Scientist: A lone phenylalanine stands among the acidic side chains of this site, on a winged helix DNA-binding domain-containing protein from Lachnospiraceae. Here are the target and the nanobody meant to bind it.

Target: MEIHSIPEAFQTKLRLAILSSLLTGKKSFRELKEITSSTDGNLGAQIKKLDELGYVEIEKAFVNNKPQTTCDITAFGREQFKEYVEMLEKLLKPKN

Starting nanobody: EVQLVESGGGLVQAGGSLRLSCVASGIIISGRTMAWYRQPPGNERDWVATINRYRTFYADSVKGRFTVSRDNAKNTLYLQMNSLEPEDTATYYCWDEREKIWGQGTLVTVSS

Predicted structure:
Amino acid sequence: MEIHSIPEAFQTKLRLAILSSLLTGKKSFRELKEITSSTDGNLGAQIKKLDELGYVEIEKAFVNNKPQTTCDITAFGREQFKEYVEMLEKLLKPKN
Amino acid sequence: EVQLVESGGGLVQAGGSLRLSCVASGIIISGRTMAWYRQPPGNERDWVATINRYRTFYADSVKGRFTVSRDNAKNTLYLQMNSLEPEDTATYYCWDEREKIWGQGTLVTVSS
Repeated sequence: MEIHSIPEAFQTKLRLAILSSLLTGKKSFRELKEITSSTDGNLGAQIKKLDELGYVEIEKAFVNNKPQTTCDITAFGREQFKEYVEMLEKLLKPKN
Repeated sequence: EVQLVESGGGLVQAGGSLRLSCVASGIIISGRTMAWYRQPPGNERDWVATINRYRTFYADSVKGRFTVSRDNAKNTLYLQMNSLEPEDTATYYCWDEREKIWGQGTLVTVSS
């Protein structure tokens, strides 16, 4: 992964915040909204885009008899995030 | 109970082709995010390809040579592997994202 070819999934603050938040486990839409301080519309659009790109999986469940949408990072998403971090580490480290 | 069972592995010469199968039971694979991984001897498991509801994705090392697909009627995920190289030698695993389960794996050995 090179700085000039960063995947679309990492190109905005909100997408990075969503993906990094999911590294510690799946989260509900409400939890993600609180963490990212975003609007319903913008958060929903970014989650849908990440789903289309294969970075997250969307799951519906019932919690206390209410439907709840949860979001989890995929194995593909975790590997891409790892590559992104490794690319940044290269930028921070001087050549031997 | 959910099970994924891979098959189709074997010994093949460089330049050859194989098709791997992953038969699922206990789930319906249509529209699910599923993937192929491989573990070369003595190495960590590496991502190979993913299929989701929208499209397919490939690792750079296999792009243009490998194709992931599924047959919903047979509840089976496939990996078509063409132009095989010795570096493709690995145990190949099927993965289901929602259940977070692996198959038992199928060994592919590519000889020069």

Numbering runs sequentially along each chain, with no antibody scheme. How do the two meet?

Colleague: Every structure and outcome we discuss is a computed prediction rather than a measurement. That phenylalanine is the target's Phe76, on a helix with Ala75 and Glu79. Another helix carries Asp51, Glu52 and Leu53, strands carry Glu57, Glu59 and Asp72, and Gly54 and Thr74 lie in loops.

The binder's framework residues Tyr37 and Trp47 rest on Ala75 and Phe76, respectively. Its CDR1 hydrogen-bonds to Glu57 through Thr33, its CDR2 covers the stretch from Asp51 to Gly54, and its CDR3 reaches Asp72, Thr74 and Ala75. This design is our first template, the running best against which each variant is compared.

Scientist: What does Glu97Asp do in the binder's CDR3?

Colleague: Predicted affinity is higher, so Asp97 enters the template. Like the glutamate, it packs against the target's Thr74 and hydrogen-bonds to the backbone of Ala75. The gains lie elsewhere: the binder's Thr33 now touches Thr74, and its Trp47 reaches Ala75 and Glu79. Aspartate is one methylene shorter, which may let the surfaces settle closer while keeping the hydrogen bond.

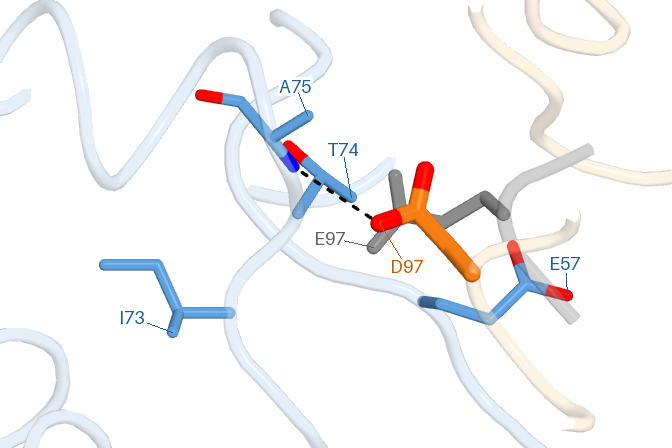
Glu97Asp beside the target's Glu57, Thr74 and Ala75, with the old side chain in gray, the new one in orange and target residues in blue. Only one of the repeated predictions is pictured each time, with dashes for its possible hydrogen bonds; some don't hold up in repeat predictions, and the text doesn't count them.

Scientist: And Phe57Gln in CDR2, together with Asp97Ser and Lys100Tyr in CDR3?

Colleague: That variant is predicted to bind far more weakly, and the template stays. No reliable binding arrangement emerges, so we know only what is put at risk. The binder's Phe57 lies against the target's Leu53, Gly54 and Phe76, its Asp97 bonds to the Ala75 backbone, and its Lys100 forms a salt bridge with Asp72. The blame cannot be divided among the three edits.

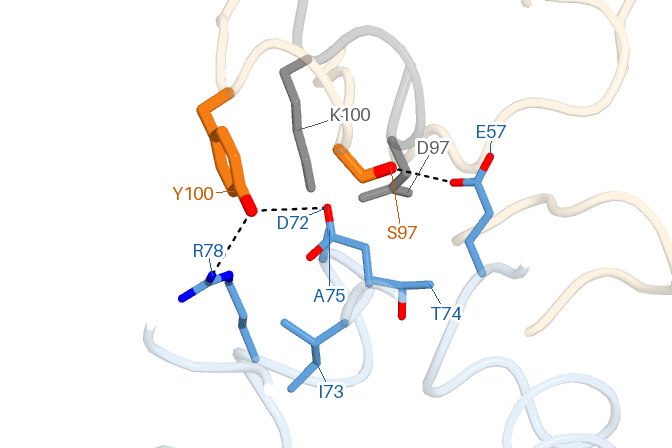
Asp97Ser and Lys100Tyr near the target's Asp72, Thr74, Ala75 and Arg78.

Scientist: How about Tyr54Arg in CDR2?

Colleague: It is predicted to bind more tightly, and Arg54 is carried forward. The tyrosine hydrogen-bonds to the target's Asp51 and packs against Asp51 and Glu52. Arginine keeps the Glu52 contact, bonds to the Asp51 backbone and makes a salt bridge with its side chain. A positive charge on this acidic helix plausibly outweighs what the binder gives up: the bond from Asn52 to the Asp51 backbone, and the packing of Phe57 on Leu53 and Arg98 on Glu59.

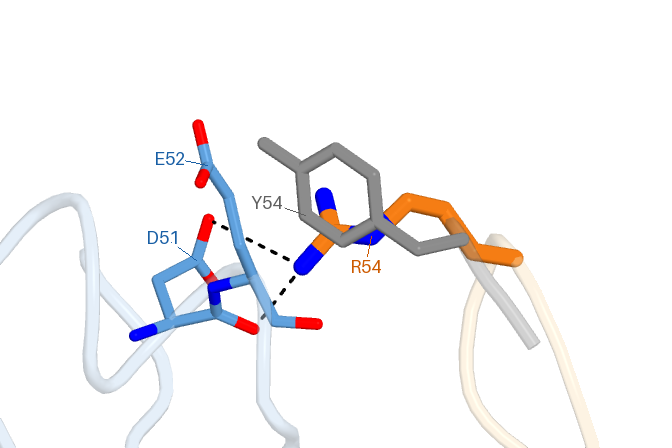
Tyr54Arg with the target's Asp51 and Glu52.

Scientist: Suppose we combine Thr50Phe and Arg53Tyr in CDR2 with Lys100Asn in CDR3.

Colleague: Predicted affinity is much lower, so none is kept. The binder's Phe50 spreads over the target's Ala75, Phe76 and Glu79, where threonine touches only Phe76. But Tyr53 hardly reaches Asp51 and Asn100 finds no lasting partner, so two salt bridges vanish.

The framework also shifts. Tyr37 and Trp47 trade packing on Ala75 for hydrogen bonds to the target's Glu79 and Glu83, and the binder's Asp46 comes unfavorably close to Glu79. Lost charge pairs and added bulk could both contribute.

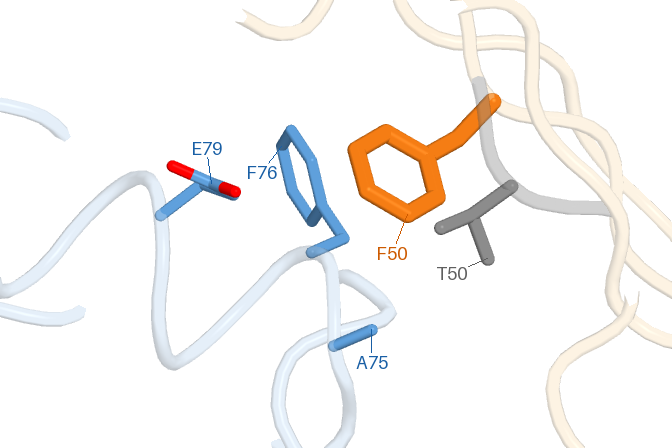
Thr50Phe with the target's Ala75, Phe76 and Glu79.

Scientist: What about Arg53His alone?

Colleague: The nanobody is predicted to bind much more weakly, and Arg53 stays. Arginine forms a salt bridge with the target's Asp51, whereas histidine, shorter and mostly uncharged at neutral pH, only grazes it. The binder's neighboring Arg54 also loses its salt bridge and backbone bond to Asp51. I infer that a long, positive side chain at 53 helps hold this part of the loop in place.

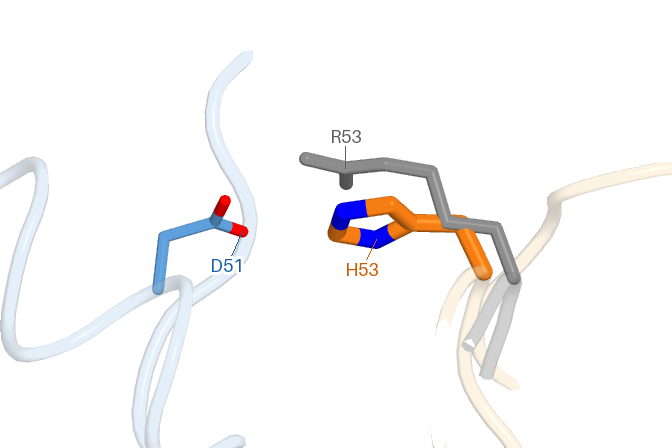
Arg53His with the target's Asp51.

Scientist: In CDR1, what comes of Thr33Tyr?

Colleague: A large drop in predicted affinity, so the template is unchanged. Threonine hydrogen-bonds to the target's Glu57 and packs on Thr74. Tyrosine reaches further, touching Gly54, Glu57 and Thr74 and bonding to the Asp51 backbone. Meanwhile the binder's Arg54 loses its hold on Asp51 and Glu52. The ring seems to win its contacts by displacing CDR2.

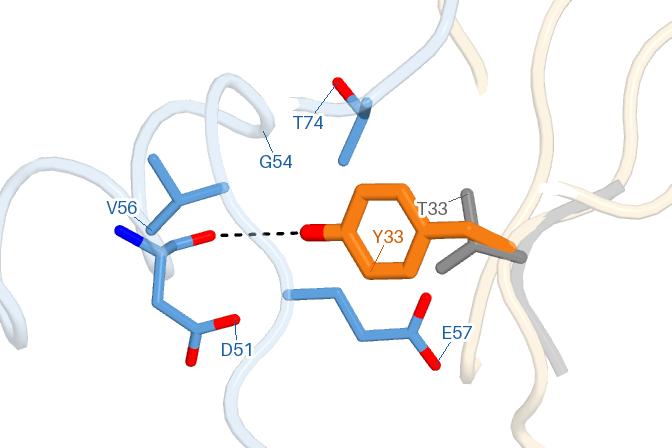
Thr33Tyr among the target's Asp51, Gly54, Glu57 and Thr74.

Scientist: And Thr50Ser in CDR2?

Colleague: Predicted affinity is higher, and Ser50 joins the template. Threonine packs against the target's Phe76, while serine, lacking the methyl group, only brushes Ala75 and Phe76. The contacts don't explain the gain, though a smaller residue may ease the fit against that helix.

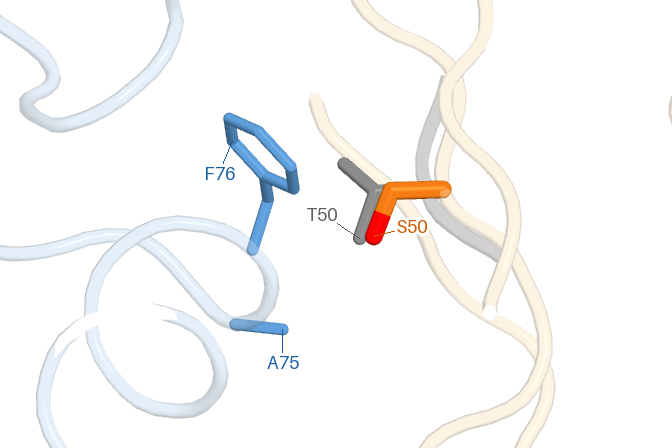
Thr50Ser with the target's Ala75 and Phe76.

Scientist: Further along that loop, what does Arg55Trp do?

Colleague: Predicted affinity is about the same, so the template keeps Arg55. The arginine makes only glancing contact with the target's Glu52 and Leu53. Tryptophan adds a hydrogen bond to the Glu52 backbone but removes a positive charge near an acidic surface. Those effects may cancel, or the position may matter little in this template.

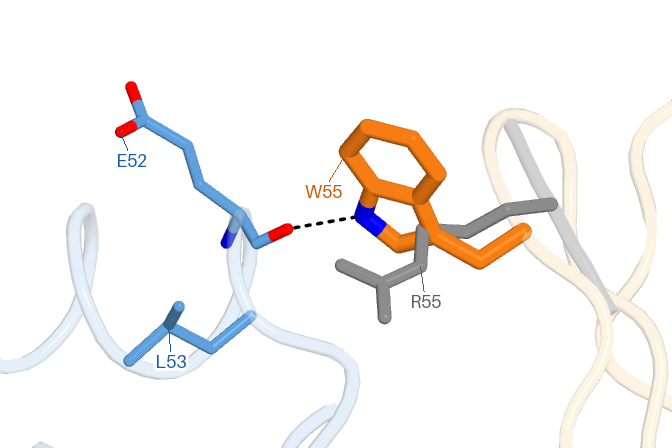
Arg55Trp with the target's Glu52 and Leu53.

Scientist: Take Asn52His and Arg53Lys in CDR2, plus Glu99Leu in CDR3.

Colleague: This variant is predicted to bind more tightly, and all three edits go into the template. The binder's Asn52 scarcely meets the target's Gly54, but His52 packs on it and hydrogen-bonds to both the backbone and the side chain of Asp51. Lys53 preserves the salt bridge to Asp51. Position 99 has no stable contact either way, although leucine removes a negative charge from a binder facing an acidic site.

Elsewhere in the binder, Arg54 lets go of Asp51 and Glu52, Arg55 bonds to the Glu52 backbone, and Arg98 pairs with Glu57 and packs on Glu59. The credit belongs to the set as a whole.

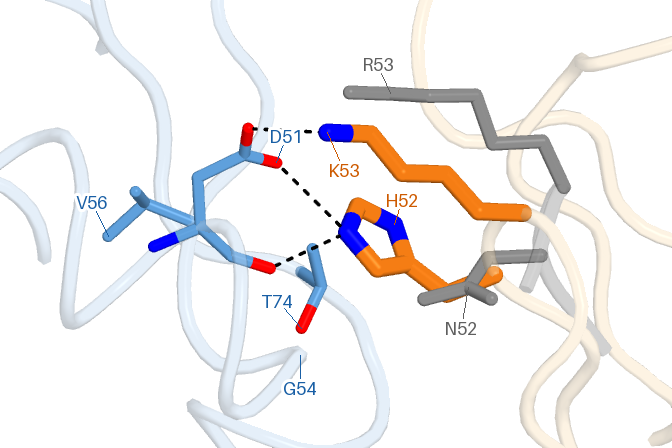
Asn52His and Arg53Lys near the target's Asp51, Gly54, Val56 and Thr74.

Scientist: What happens with Phe57Ile in CDR2?

Colleague: It is predicted to bind more weakly, so Phe57 remains. The binder's ring spans the target's Gly54 and Phe76, while isoleucine keeps only Phe76. Glycine has no side chain and leaves backbone exposed, which a flat ring probably covers better than a branched chain does.

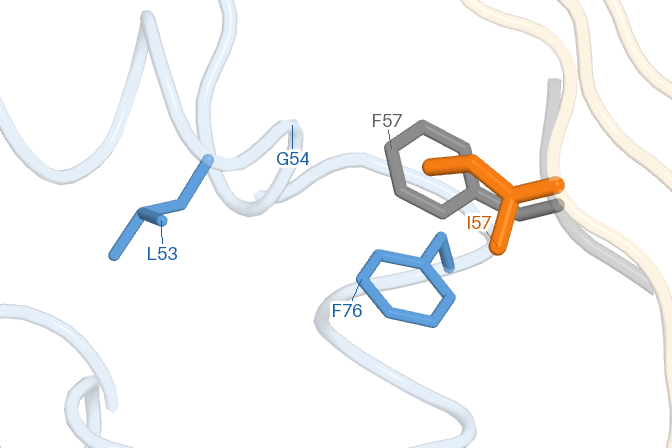
Phe57Ile with the target's Leu53, Gly54 and Phe76.

Scientist: And Thr33His in CDR1?

Colleague: Predicted affinity is far lower, and the edit is dropped. In this template, Thr33 simply packs on the target's Thr74. Histidine adds packing on Gly54 and Glu57, with hydrogen bonds to Asp51 and the Val56 backbone. However, the binder's His52 loses Gly54 and its bond to the Asp51 side chain, and Lys53 loses its salt bridge. As with tyrosine, a ring here appears to compete with CDR2 for the same patch.

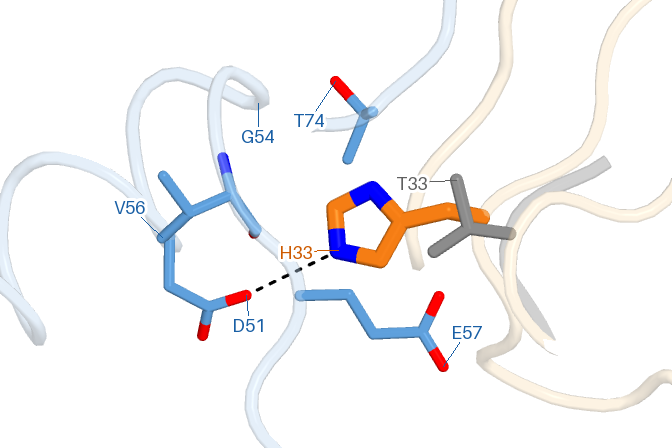
Thr33His among the target's Asp51, Gly54, Val56, Glu57 and Thr74.

Scientist: How do Arg55Lys and Phe57Leu in CDR2 fare with Asp97Tyr in CDR3?

Colleague: Together they are predicted to bind far more weakly, so the template stands. The complex has no dependable pose. The edits replace the binder's partners for the target's Glu52 backbone, for Gly54 and Phe76, and for Thr74 and Ala75. Asp97 does sit near the like charge of the target's Glu57, but removing that repulsion doesn't rescue this combination.

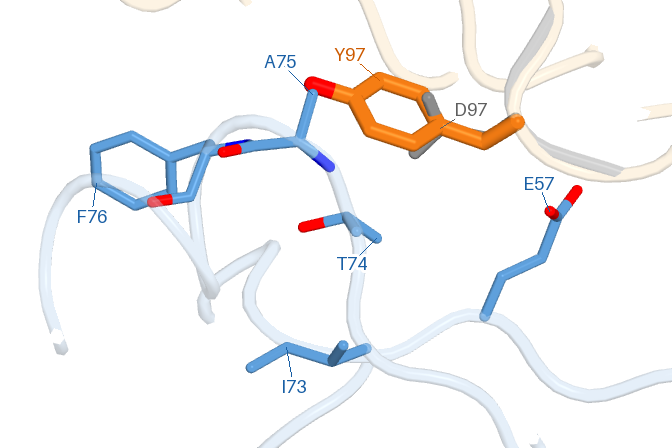
Asp97Tyr, with the variant laid onto the template's pose, near the target's Glu57, Thr74, Ala75 and Phe76.

Scientist: What if His52Asn, Lys53Arg and Arg54Tyr restore those starting residues in CDR2?

Colleague: Predicted affinity is lower, and the template keeps its own three. The binder's Tyr54 regains its hydrogen bond to the target's Asp51 and its packing on Asp51 and Glu52, where Arg54 has no steady partner. But Asn52 keeps only the backbone bond to Asp51, Arg53 fails to hold the salt bridge, and Arg55 loses the Glu52 backbone. Since arginine at 53 makes that bridge in earlier templates, these positions seem to depend on one another.

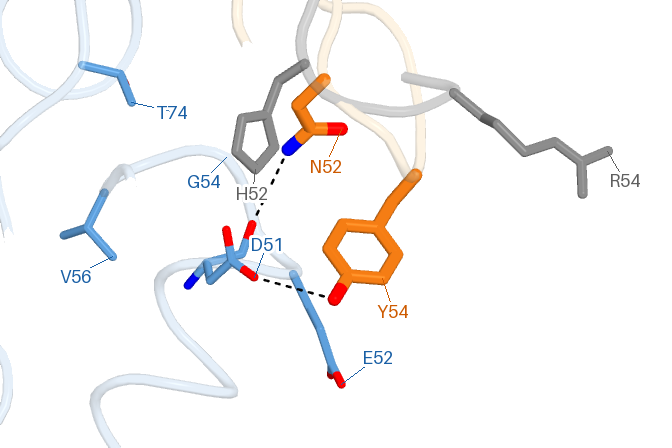
His52Asn and Arg54Tyr near the target's Asp51, Glu52 and Gly54.

Scientist: Consider Phe57Tyr in CDR2 with Trp95Lys and Asp97Phe in CDR3.

Colleague: The variant is predicted to bind much more weakly and is set aside. Its position on the target is too uncertain to read contacts from. In the template, the binder's Trp95 only skims the target's Ala75, though it could help shape CDR3. Tyr57 adds a hydroxyl to the ring that covers Gly54 and Phe76, and Phe97 cannot make aspartate's side-chain hydrogen bonds. Any of these could matter.

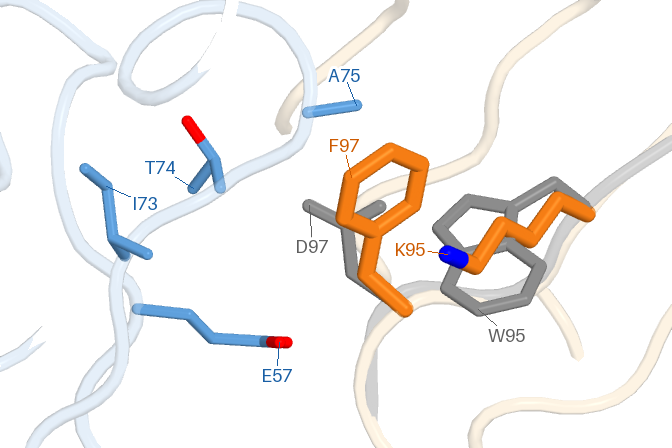
Asp97Phe and Trp95Lys, with the variant laid onto the template's pose, near the target's Glu57, Thr74 and Ala75.

Scientist: What does Asp97Tyr do by itself?

Colleague: Predicted affinity is far lower, so Asp97 stays. This edit alone is enough to leave no trustworthy pose. The binder's aspartate fits against the target's Thr74 and bonds to the Ala75 backbone, where an exposed amide at the start of a helix would suit a carboxylate. Tyrosine probably neither fits there nor replaces that bond, which seems to matter more than relieving the repulsion from Glu57.

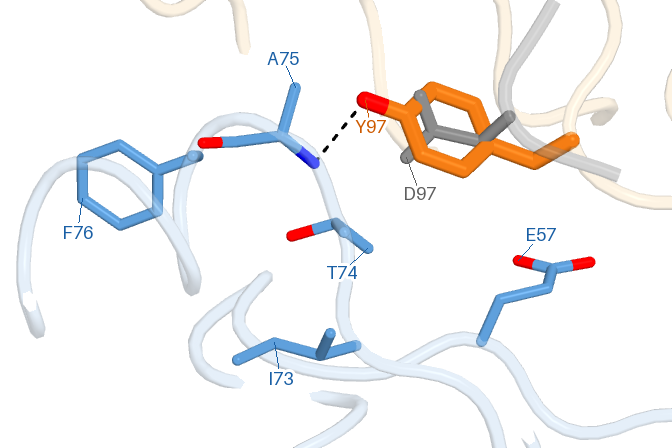
Asp97Tyr with the target's Glu57, Thr74, Ala75 and Phe76.

Scientist: And Phe57Lys in CDR2?

Colleague: With lysine there, the nanobody is predicted to bind far more weakly, and the template is unchanged. Like isoleucine, it touches the target's Phe76 and loses Gly54. The larger penalty may come from placing a charge on a nonpolar patch without a salt bridge, even though the wider site is acidic.

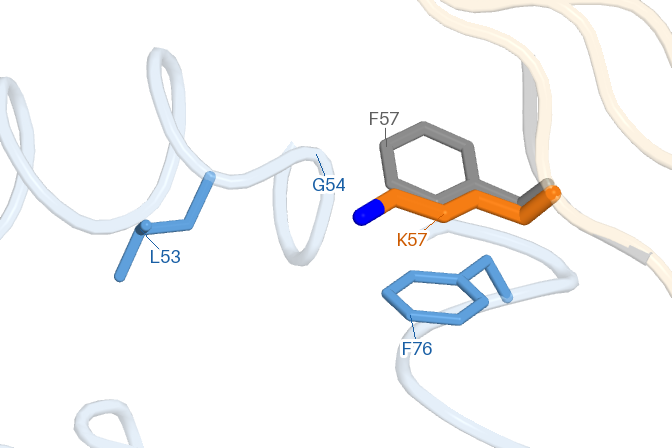
Phe57Lys with the target's Leu53, Gly54 and Phe76.

Scientist: What about Thr33Leu in CDR1?

Colleague: Predicted affinity is much lower, so Thr33 is retained. Threonine packs on the target's Thr74, while leucine yields no credible pose, so contacts can't show the cause. Tyrosine, histidine and leucine are all larger than threonine, which suggests that room is limited.

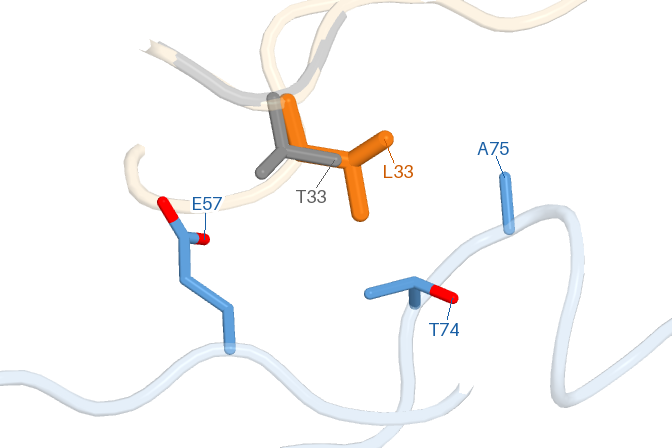
Thr33Leu, with the variant laid onto the template's pose, near the target's Glu57, Thr74 and Ala75.

Scientist: Which design comes out best overall?

Colleague: The one carrying Thr50Ser, Asn52His, Arg53Lys, Tyr54Arg, Glu97Asp and Glu99Leu. It is predicted to bind far more tightly than the starting nanobody, and its interface is modelled with confidence.

Final nanobody: EVQLVESGGGLVQAGGSLRLSCVASGIIISGRTMAWYRQPPGNERDWVASIHKRRTFYADSVKGRFTVSRDNAKNTLYLQMNSLEPEDTATYYCWDDRLKIWGQGTLVTVSS

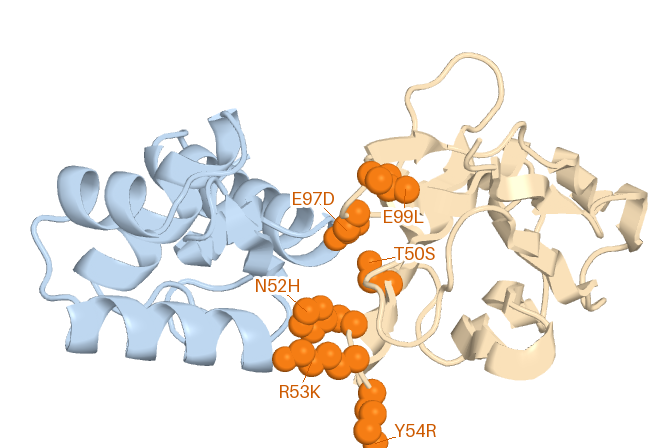
The whole final complex, with the target in pale blue, the binder in pale orange and the side chains that differ from the start as orange spheres.

Scientist: So what does this target want from a binder?

Colleague: The predictions favor positive and hydrogen-bonding side chains on its acidic residues. The binder's His52 and Lys53 hold Asp51, its Arg55 bonds to the Glu52 backbone, its Arg98 pairs with Glu57, and its Lys100 pairs with Asp72. On the nonpolar patch they favor aromatics, with the binder's Phe57 across Gly54 and Phe76, and its Tyr37 and Trp47 against the helix bearing Ala75. Between these they favor compact residues: threonine at binder position 33, serine at 50, and aspartate at 97 to meet the Ala75 backbone.

They argue against bulk at binder positions 33 and 97, against giving up the positive charge at 53, and against trading the ring at 57 for a branched or charged chain. Above all, they disfavor edits that gain contacts for one side chain while costing CDR2 its grip on the target's Asp51.